# Fitting a helical minibinder to SsrA-binding protein

The binder covers a patch of SsrA-binding protein where strands, loops and helices meet, a surface of exposed backbone, leucines and charged side chains. The binder itself is 65 residues long and presents two helices to this patch.

Target sequence: MRRVYTNRRAHHEYELLERFEAGISLTGSEVKSVRAGGVDFRDAFARINGSDVDLEGLYIPVYKEATYNNHEPRRKRRLLLHREEIEKLRRGLEQKGLTLVPTRLYQKGRYFKVELALARGKKLHDKRRADAERTVARELREL

Starting binder: SEEEKEKLYDELLEILIKAFSEFREEMYRALKEAGASKEEIREFDKEFYELFMEFQEMLLDLFFN

Backbone model:
């Protein structure tokens, strides 16, 4: 059974815009850990670094059954994208308030992949929810 | 040993990542200097990306089955 990790908080905290599929290079202990479960997206984001893209803050737990070297759980990891996609992301990230967040981690064939999304904060949604609650309360009083 | 194989995988992967980044930039520069069209550069990048992914898969197969 192949695992698919989904960043559920991203869907609640951001308006997710354009999506991109990237390859991710994992160390041996990370491969084992991802297959075992426990990946956490909470603090993760991607950043363009020159002509490359790095995923920062992704938590892959140490592999408990390792008898030797393990990885640093939140180490920076290289993402693999087509050059054209990197340039599109560079232009997108020039816009104020946009960030690049991982939305999924999964295995496609034998490759590990990360889905990325350009994302904008959802501060407006909290305000609209509060407004809706006041409207409902007013309607109930009119009964 | 499995430990030695995993360490070798990690070392080869690090070399591959660095080589990929450096080679792609050098080829991009060379193609631009040679007058390659935007489409030709795009096609090269697609082919190179796919080759890199296949090579990484081969490393995974050799060390992790």
């Amino acid at each position: 059974m192949r695992r698919v990790y989904t960043n559920r908080r991203a869907h609640h905290e951001y308006e997710l815009l354009e999506r991109f599929e990237a390859g991710i290079s994992l160390t041996g202990s990370e491969v084992k850990s991802v297959r075992a479960g426990g990946v956490d997206f909470r603090d993760a984001f991607a950043r363009i670094n020159g002509s490359d893209v790095d995923l920062e803050g992704l938590y892959i737990p140490v592999y408990k059954e390792a008898t030797y070297n393990n990885h640093e759980p939140r180490r920076k990891r290289r993402l693999l994208l087509h050059r054209e996609e990197i340039e599109k992301l560079r232009r997108g990230l020039e816009q104020k308030g946009l960030t690049l967040v991982p939305t999924r981690l999964y295995q496609k064939g034998r490759y590990f992949k990360v889905e990325l999304a350009l994302a904008r904060g959802k501060k407006l949604h909290d305000k609209r929810r509060a407004d809706a609650e006041r409207t409902v309360a007013r309607e109930l009083r009119e009964l | 040993s499995e430990e030695e194989k995993e360490k070798l995988y990690d070392e080869l992967l690090e070399i591959l990542i660095k080589a990929f980044s450096e080679f792609r930039e050098e080829m991009y520069r060379a193609l631009k200097e040679a007058g390659a069209s935007k489409e030709e550069i795009r096609e090269f990048d697609k082919e190179f990306y796919e080759l890199f992914m296949e090579f990484q898969e081969m490393l995974l197969d050799l060390f992790f089955n």

All structures here are predictions, and every change in binding is computed from them rather than measured. Each variant is made from the working design, the best so far, and compared with it. Mutations are always in the binder, and target residues are marked as such.

## The central leucine and its surroundings

Binder E6 forms a salt bridge with target K32, while binder F52 and M53 rest against target L80. What happens with E6I, F52L and M53P?

Result: Predicted binding is greatly reduced, and no reliable complex emerges. Proline probably disrupts helix 2, though removing the charge at position 6 may also contribute.

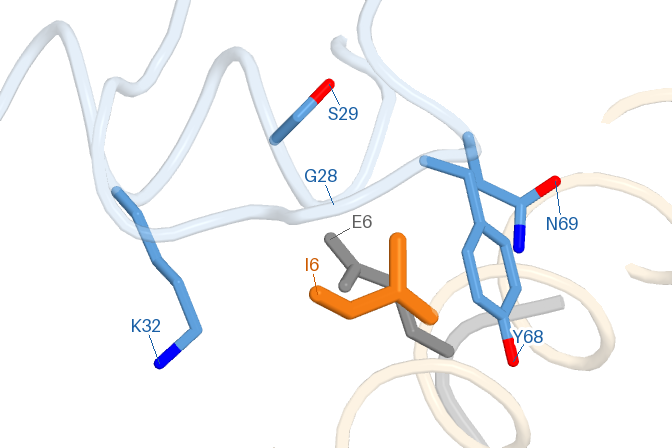
E6I near target G28, S29 and K32, with the old side chain gray, the new one orange and target residues blue. Here and below, any dashes link polar atoms that lie close in one sampled model; some don't hold up in repeat predictions, and the text doesn't count them.

Binder L13 touches target S25 and L26, binder E25 pairs with target R83, and binder Y49 lies along target L80 to H82. How do L13F, E25L and Y49P fare?

Result: The variant underperforms badly in silico and cannot be placed with confidence. Again a proline, which cannot donate a helical hydrogen bond, is a plausible cause.

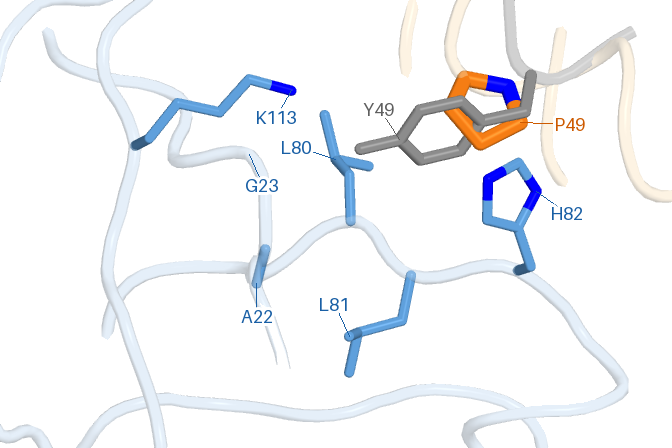
Y49P, laid onto the earlier design's pose, beside target L80, L81 and H82.

Binder D10 and Y49 hydrogen-bond to the backbone of target G28 and L80 respectively, and binder D61 pairs with target R110. What follows from D10N, Y49F and D61N?

Result: Predicted binding is essentially unchanged, and the mutations are not kept. N10 retains the backbone bond, F49 keeps its packing but loses its hydrogen bond, and N61 trades a salt bridge for a hydrogen bond. Similar shapes seem to preserve the fit.

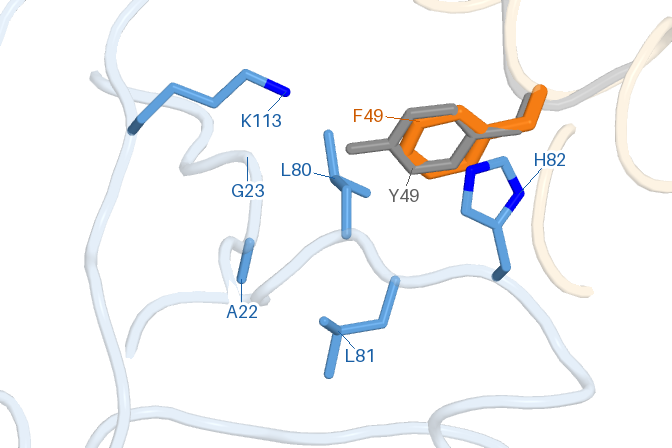
Y49F beside target G23, L80 and H82.

Binder R24 bonds to the backbone of target L81, and binder E57 engages target R110 and Y111. What do R24Q and E57D do?

Result: Predicted binding is improved, and this becomes the working design. Q24 keeps the backbone bond and adds a hydrogen bond to target R83, while D57 keeps its salt bridge and bonds to the backbone of target R110. Removing a positive charge beside target R83 may help, but either mutation could be responsible.

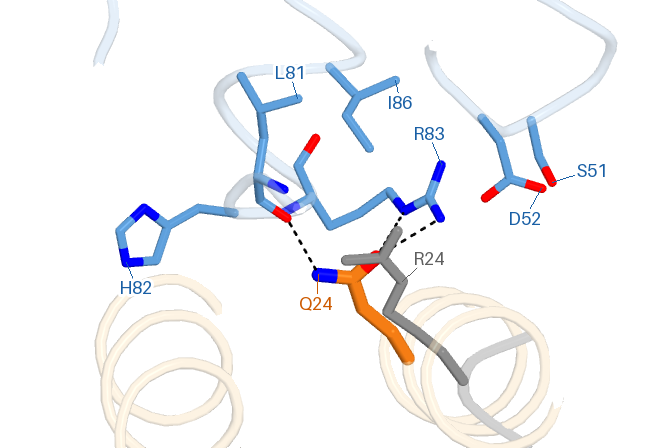
R24Q near target L81, H82 and R83.

## The target loops beside helix 1

Binder D10 sits against target T27 and G28, and binder F20 covers target L80. What is the effect of D10H with F20V?

Result: Predicted binding falls sharply, leaving no dependable model of the complex. Histidine may crowd the loop, or valine may be too short to reach the leucine.

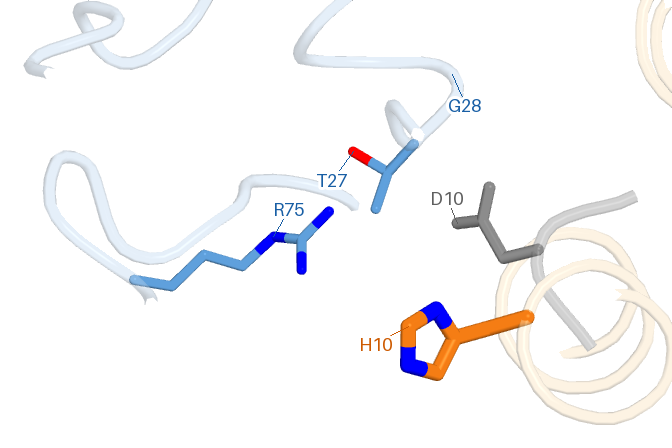
D10H near target T27, G28 and R75.

Binder E3 leans on target Y68, while binder E6 contacts target G28, S29 and K32. How does a variant with E3W and E6N compare?

Result: It underperforms in silico. W3 still meets the tyrosine, but N6 only grazes the target. The lost salt bridge and backbone hydrogen bond at position 6 offer a likely explanation.

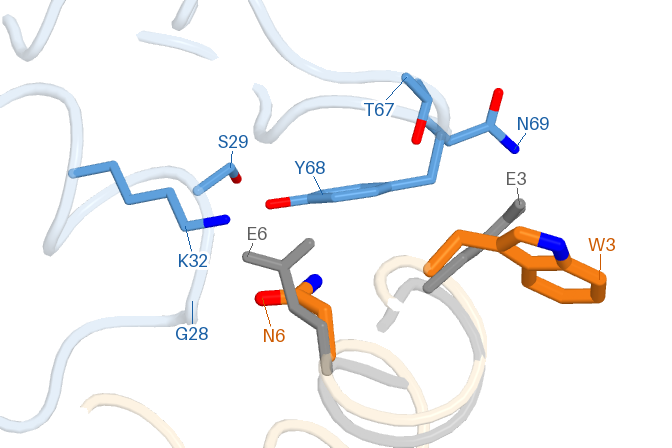
E6N and E3W near target S29, K32 and Y68.

## The binder's tail and the charged rim

Binder I17 touches target S25 and R78, binder D61 pairs with target R110, and binder F64, in the tail, lies on target G28. What about I17V, D61E and F64I?

Result: The variant outperforms the working design in silico and replaces it. V17 still touches target R78, E61 keeps the salt bridge, and I64 reaches target K32 as well as G28. A snugger tail may outweigh some lost helix 1 contacts, although no mutation is tested alone.

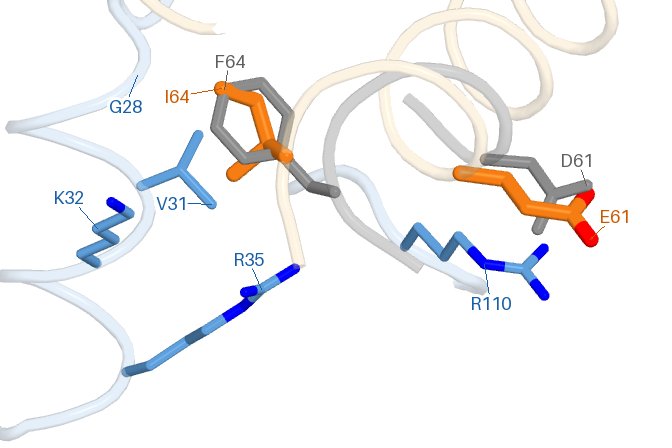
F64I and D61E near target G28, K32 and R110.

Binder R42, on helix 2, forms a salt bridge with target E84, and binder I64 rests on target G28 and K32. What do R42N and I64N bring?

Result: Predicted binding is greatly reduced. N42 makes only a hydrogen bond to target E84, and N64 has no lasting contact. Losing either the charge pair or the nonpolar packing could be costly.

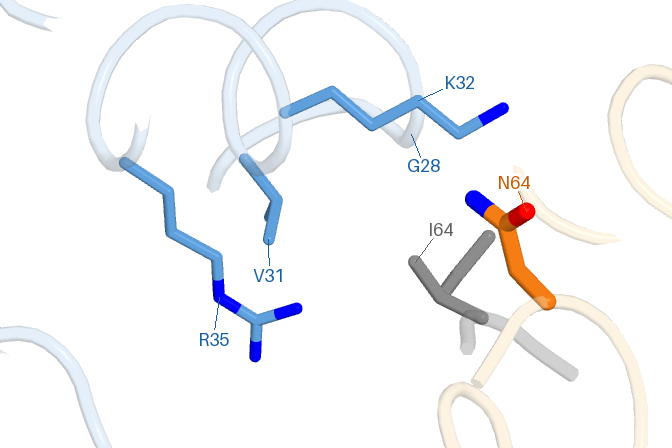
I64N near target G28, V31 and K32.

Binder E3 touches target Y68, binder E25 contacts target S51 and R83, and binder R42 pairs with target E84. Where do E3A, E25K and R42N lead?

Result: The variant falls far behind in silico. A3 keeps its contact, but K25 hardly reaches the target and N42 loses the salt bridge. Target R83 may repel the lysine.

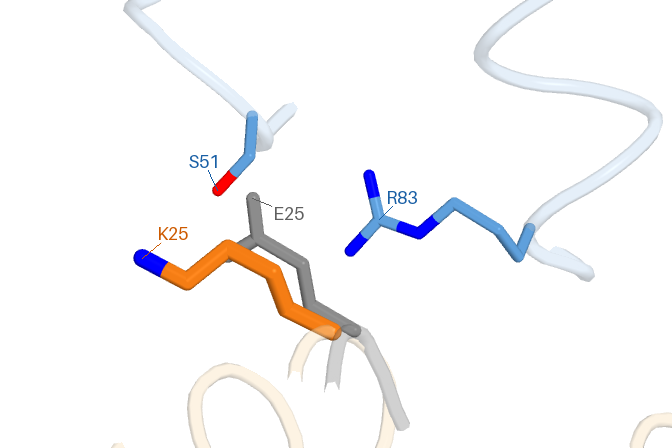
E25K beside target S51 and R83.

## The middle of the two helices

Binder Y49 lies along target L80 to H82 and hydrogen-bonds to target G23 and K113, while binder D57 pairs with target R110. How do Y49L and D57E perform?

Result: Predicted binding stays about level, so the working design stands. L49 keeps the packing without the hydrogen bonds, and E57 keeps a backbone bond without the salt bridge. As with phenylalanine earlier, packing at position 49 seems to matter more than the hydroxyl.

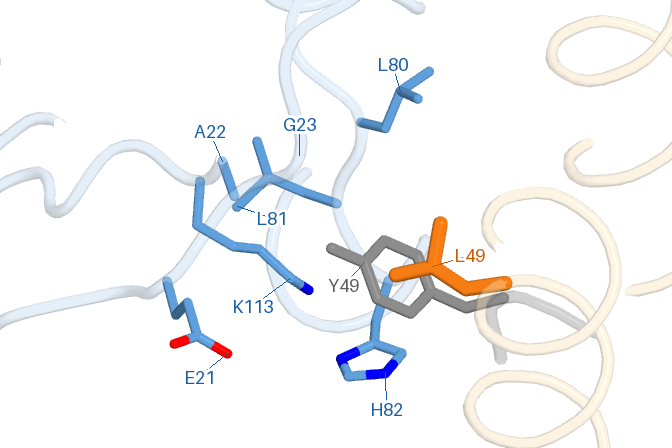
Y49L among target G23, L80, H82 and K113.

Binder E25 hydrogen-bonds to target S51 and touches target R83, and binder F52 meets target L80. What comes of E25Q with F52M?

Result: Predicted binding is improved, and both mutations are carried forward. Q25 keeps those contacts and adds packing against target S51, M52 stays on target L80, and binder Y9 regains its contacts with target L26 and T27. The gain may reflect a subtle adjustment of fit by either mutation.

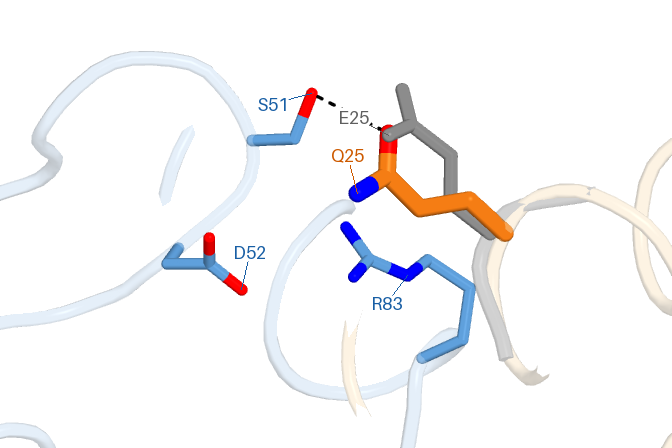
E25Q near target S51, D52 and R83.

## The polar contacts at either end

Binder K38, on helix 2, has no stable target contact, while nearby R42 pairs with target E84. What happens with K38E and R42N?

Result: Predicted binding is reduced. E38 gains a salt bridge to target R83, and N42 hydrogen-bonds to target R83 and E84. However, binder Q24, Q25 and D45 lose contacts there, so the new interactions may come at the expense of existing ones.

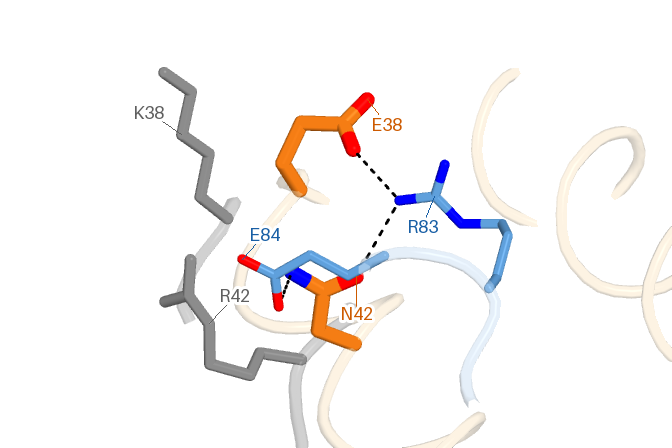
R42N and K38E beside target R83 and E84.

Binder D10 bonds to target G28 and N69, binder S21 bonds to target D52, and binder K46 just brushes target H82. How do D10N, S21E and K46R fare?

Result: The variant underperforms heavily in silico, with no trustworthy bound arrangement. Since an earlier variant tolerated D10N, suspicion falls on E21, which would put a larger, negative side chain beside target D52.

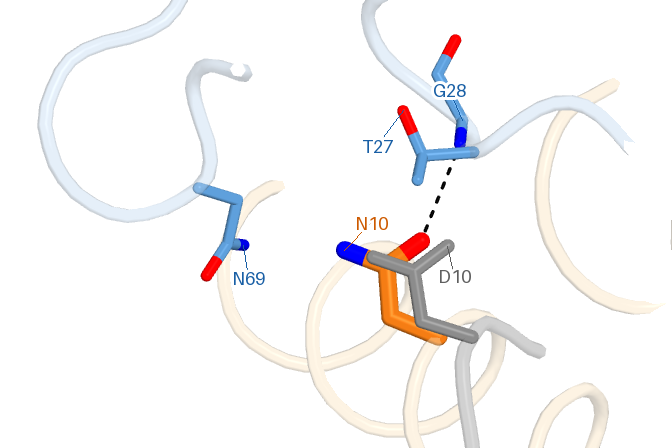
D10N near target T27, G28 and N69.

Binder Q25 contacts target S51 and R83, next to the pairing of binder R42 with target E84. What do Q25K and R42N do?

Result: Predicted binding drops steeply. K25 only skims target S51, and N42 hydrogen-bonds to target R83 and E84 without a salt bridge. Both mutations plausibly worsen the charge match.

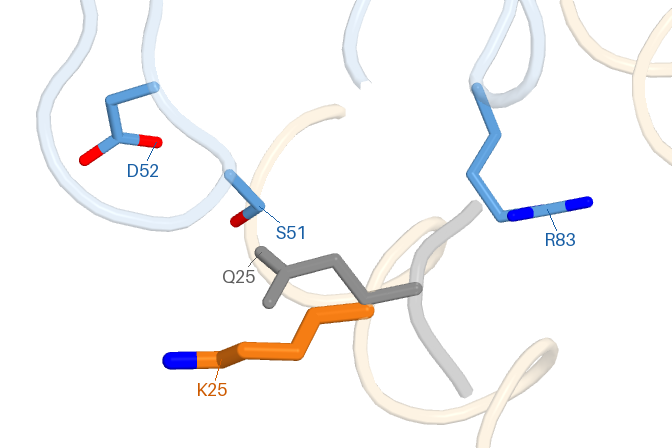
Q25K near target S51, D52 and R83.

Binder K7, on helix 1, scarcely touches target N69, and binder R42 pairs with target E84. What if K7A accompanies R42N?

Result: Predicted binding is greatly reduced. A7 merely brushes target Y68, as N42 does target E84. Binder K38 now pairs with that glutamate, apparently without compensating. Because K7 made so little contact, R42N is the likelier cause.

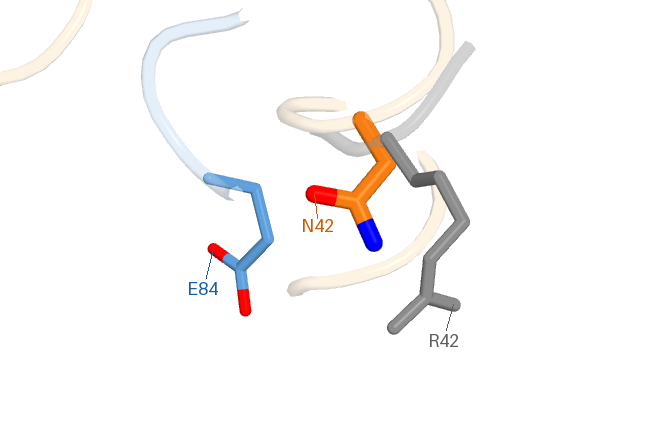
R42N beside target E84.

Binder D10 contacts target T27, G28 and N69, far from the salt bridge between binder R42 and target E84. How does D10N combine with R42N?

Result: The variant underperforms by a wide margin in silico. N10 loses only its bond to target N69, and N42 is left with a hydrogen bond to target E84. The missing salt bridge is again suspect: every variant carrying R42N underperforms, though none tests it alone.

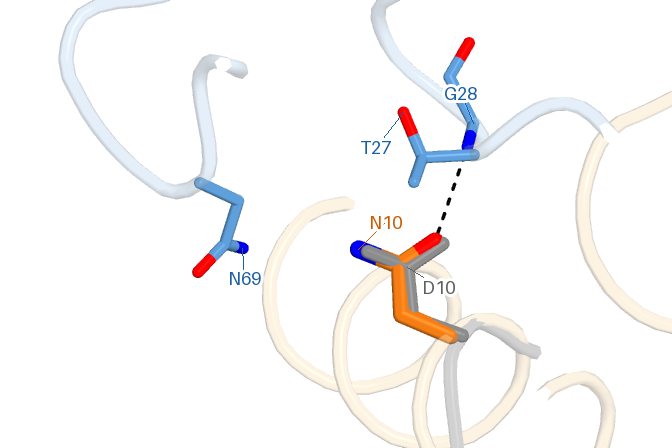
D10N beside target T27, G28 and N69.

## The whole interface

The best design carries R24Q, E57D, I17V, D61E, F64I, E25Q and F52M. Its predicted binding is greatly improved over the start, and its interface is modelled with confidence.

Final binder: SEEEKEKLYDELLEILVKAFSEFQQEMYRALKEAGASKEEIREFDKEFYELMMEFQDMLLELFIN

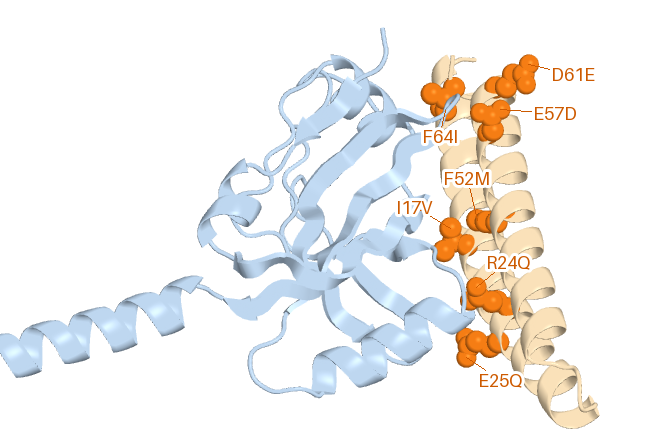
The final complex, with the target pale blue, the binder pale orange and side chains that differ from the start as orange spheres.

The predictions favor a nonpolar center, with binder F20, Y49, M52 and M53 around target L80. Position 49 also appears to accept phenylalanine or leucine. Beside target R83, they favor neutral hydrogen-bonding glutamines at binder positions 24 and 25, and near target D52 the small binder S21.

At the rim, they favor complementary charges: binder R42 for target E84, binder E6 for target K32, and binder D57 and E61 for target R110, although that last pairing seems more forgiving. Position 10 appears to suit a compact polar side chain, and position 64 a nonpolar one.

The predictions argue against proline in helix 2, lysine at 25, glutamate at 21, and asparagine at 6, 42 or 64. Each preference is inferred from mutations made in combination, with the most repeated evidence supporting arginine at 42.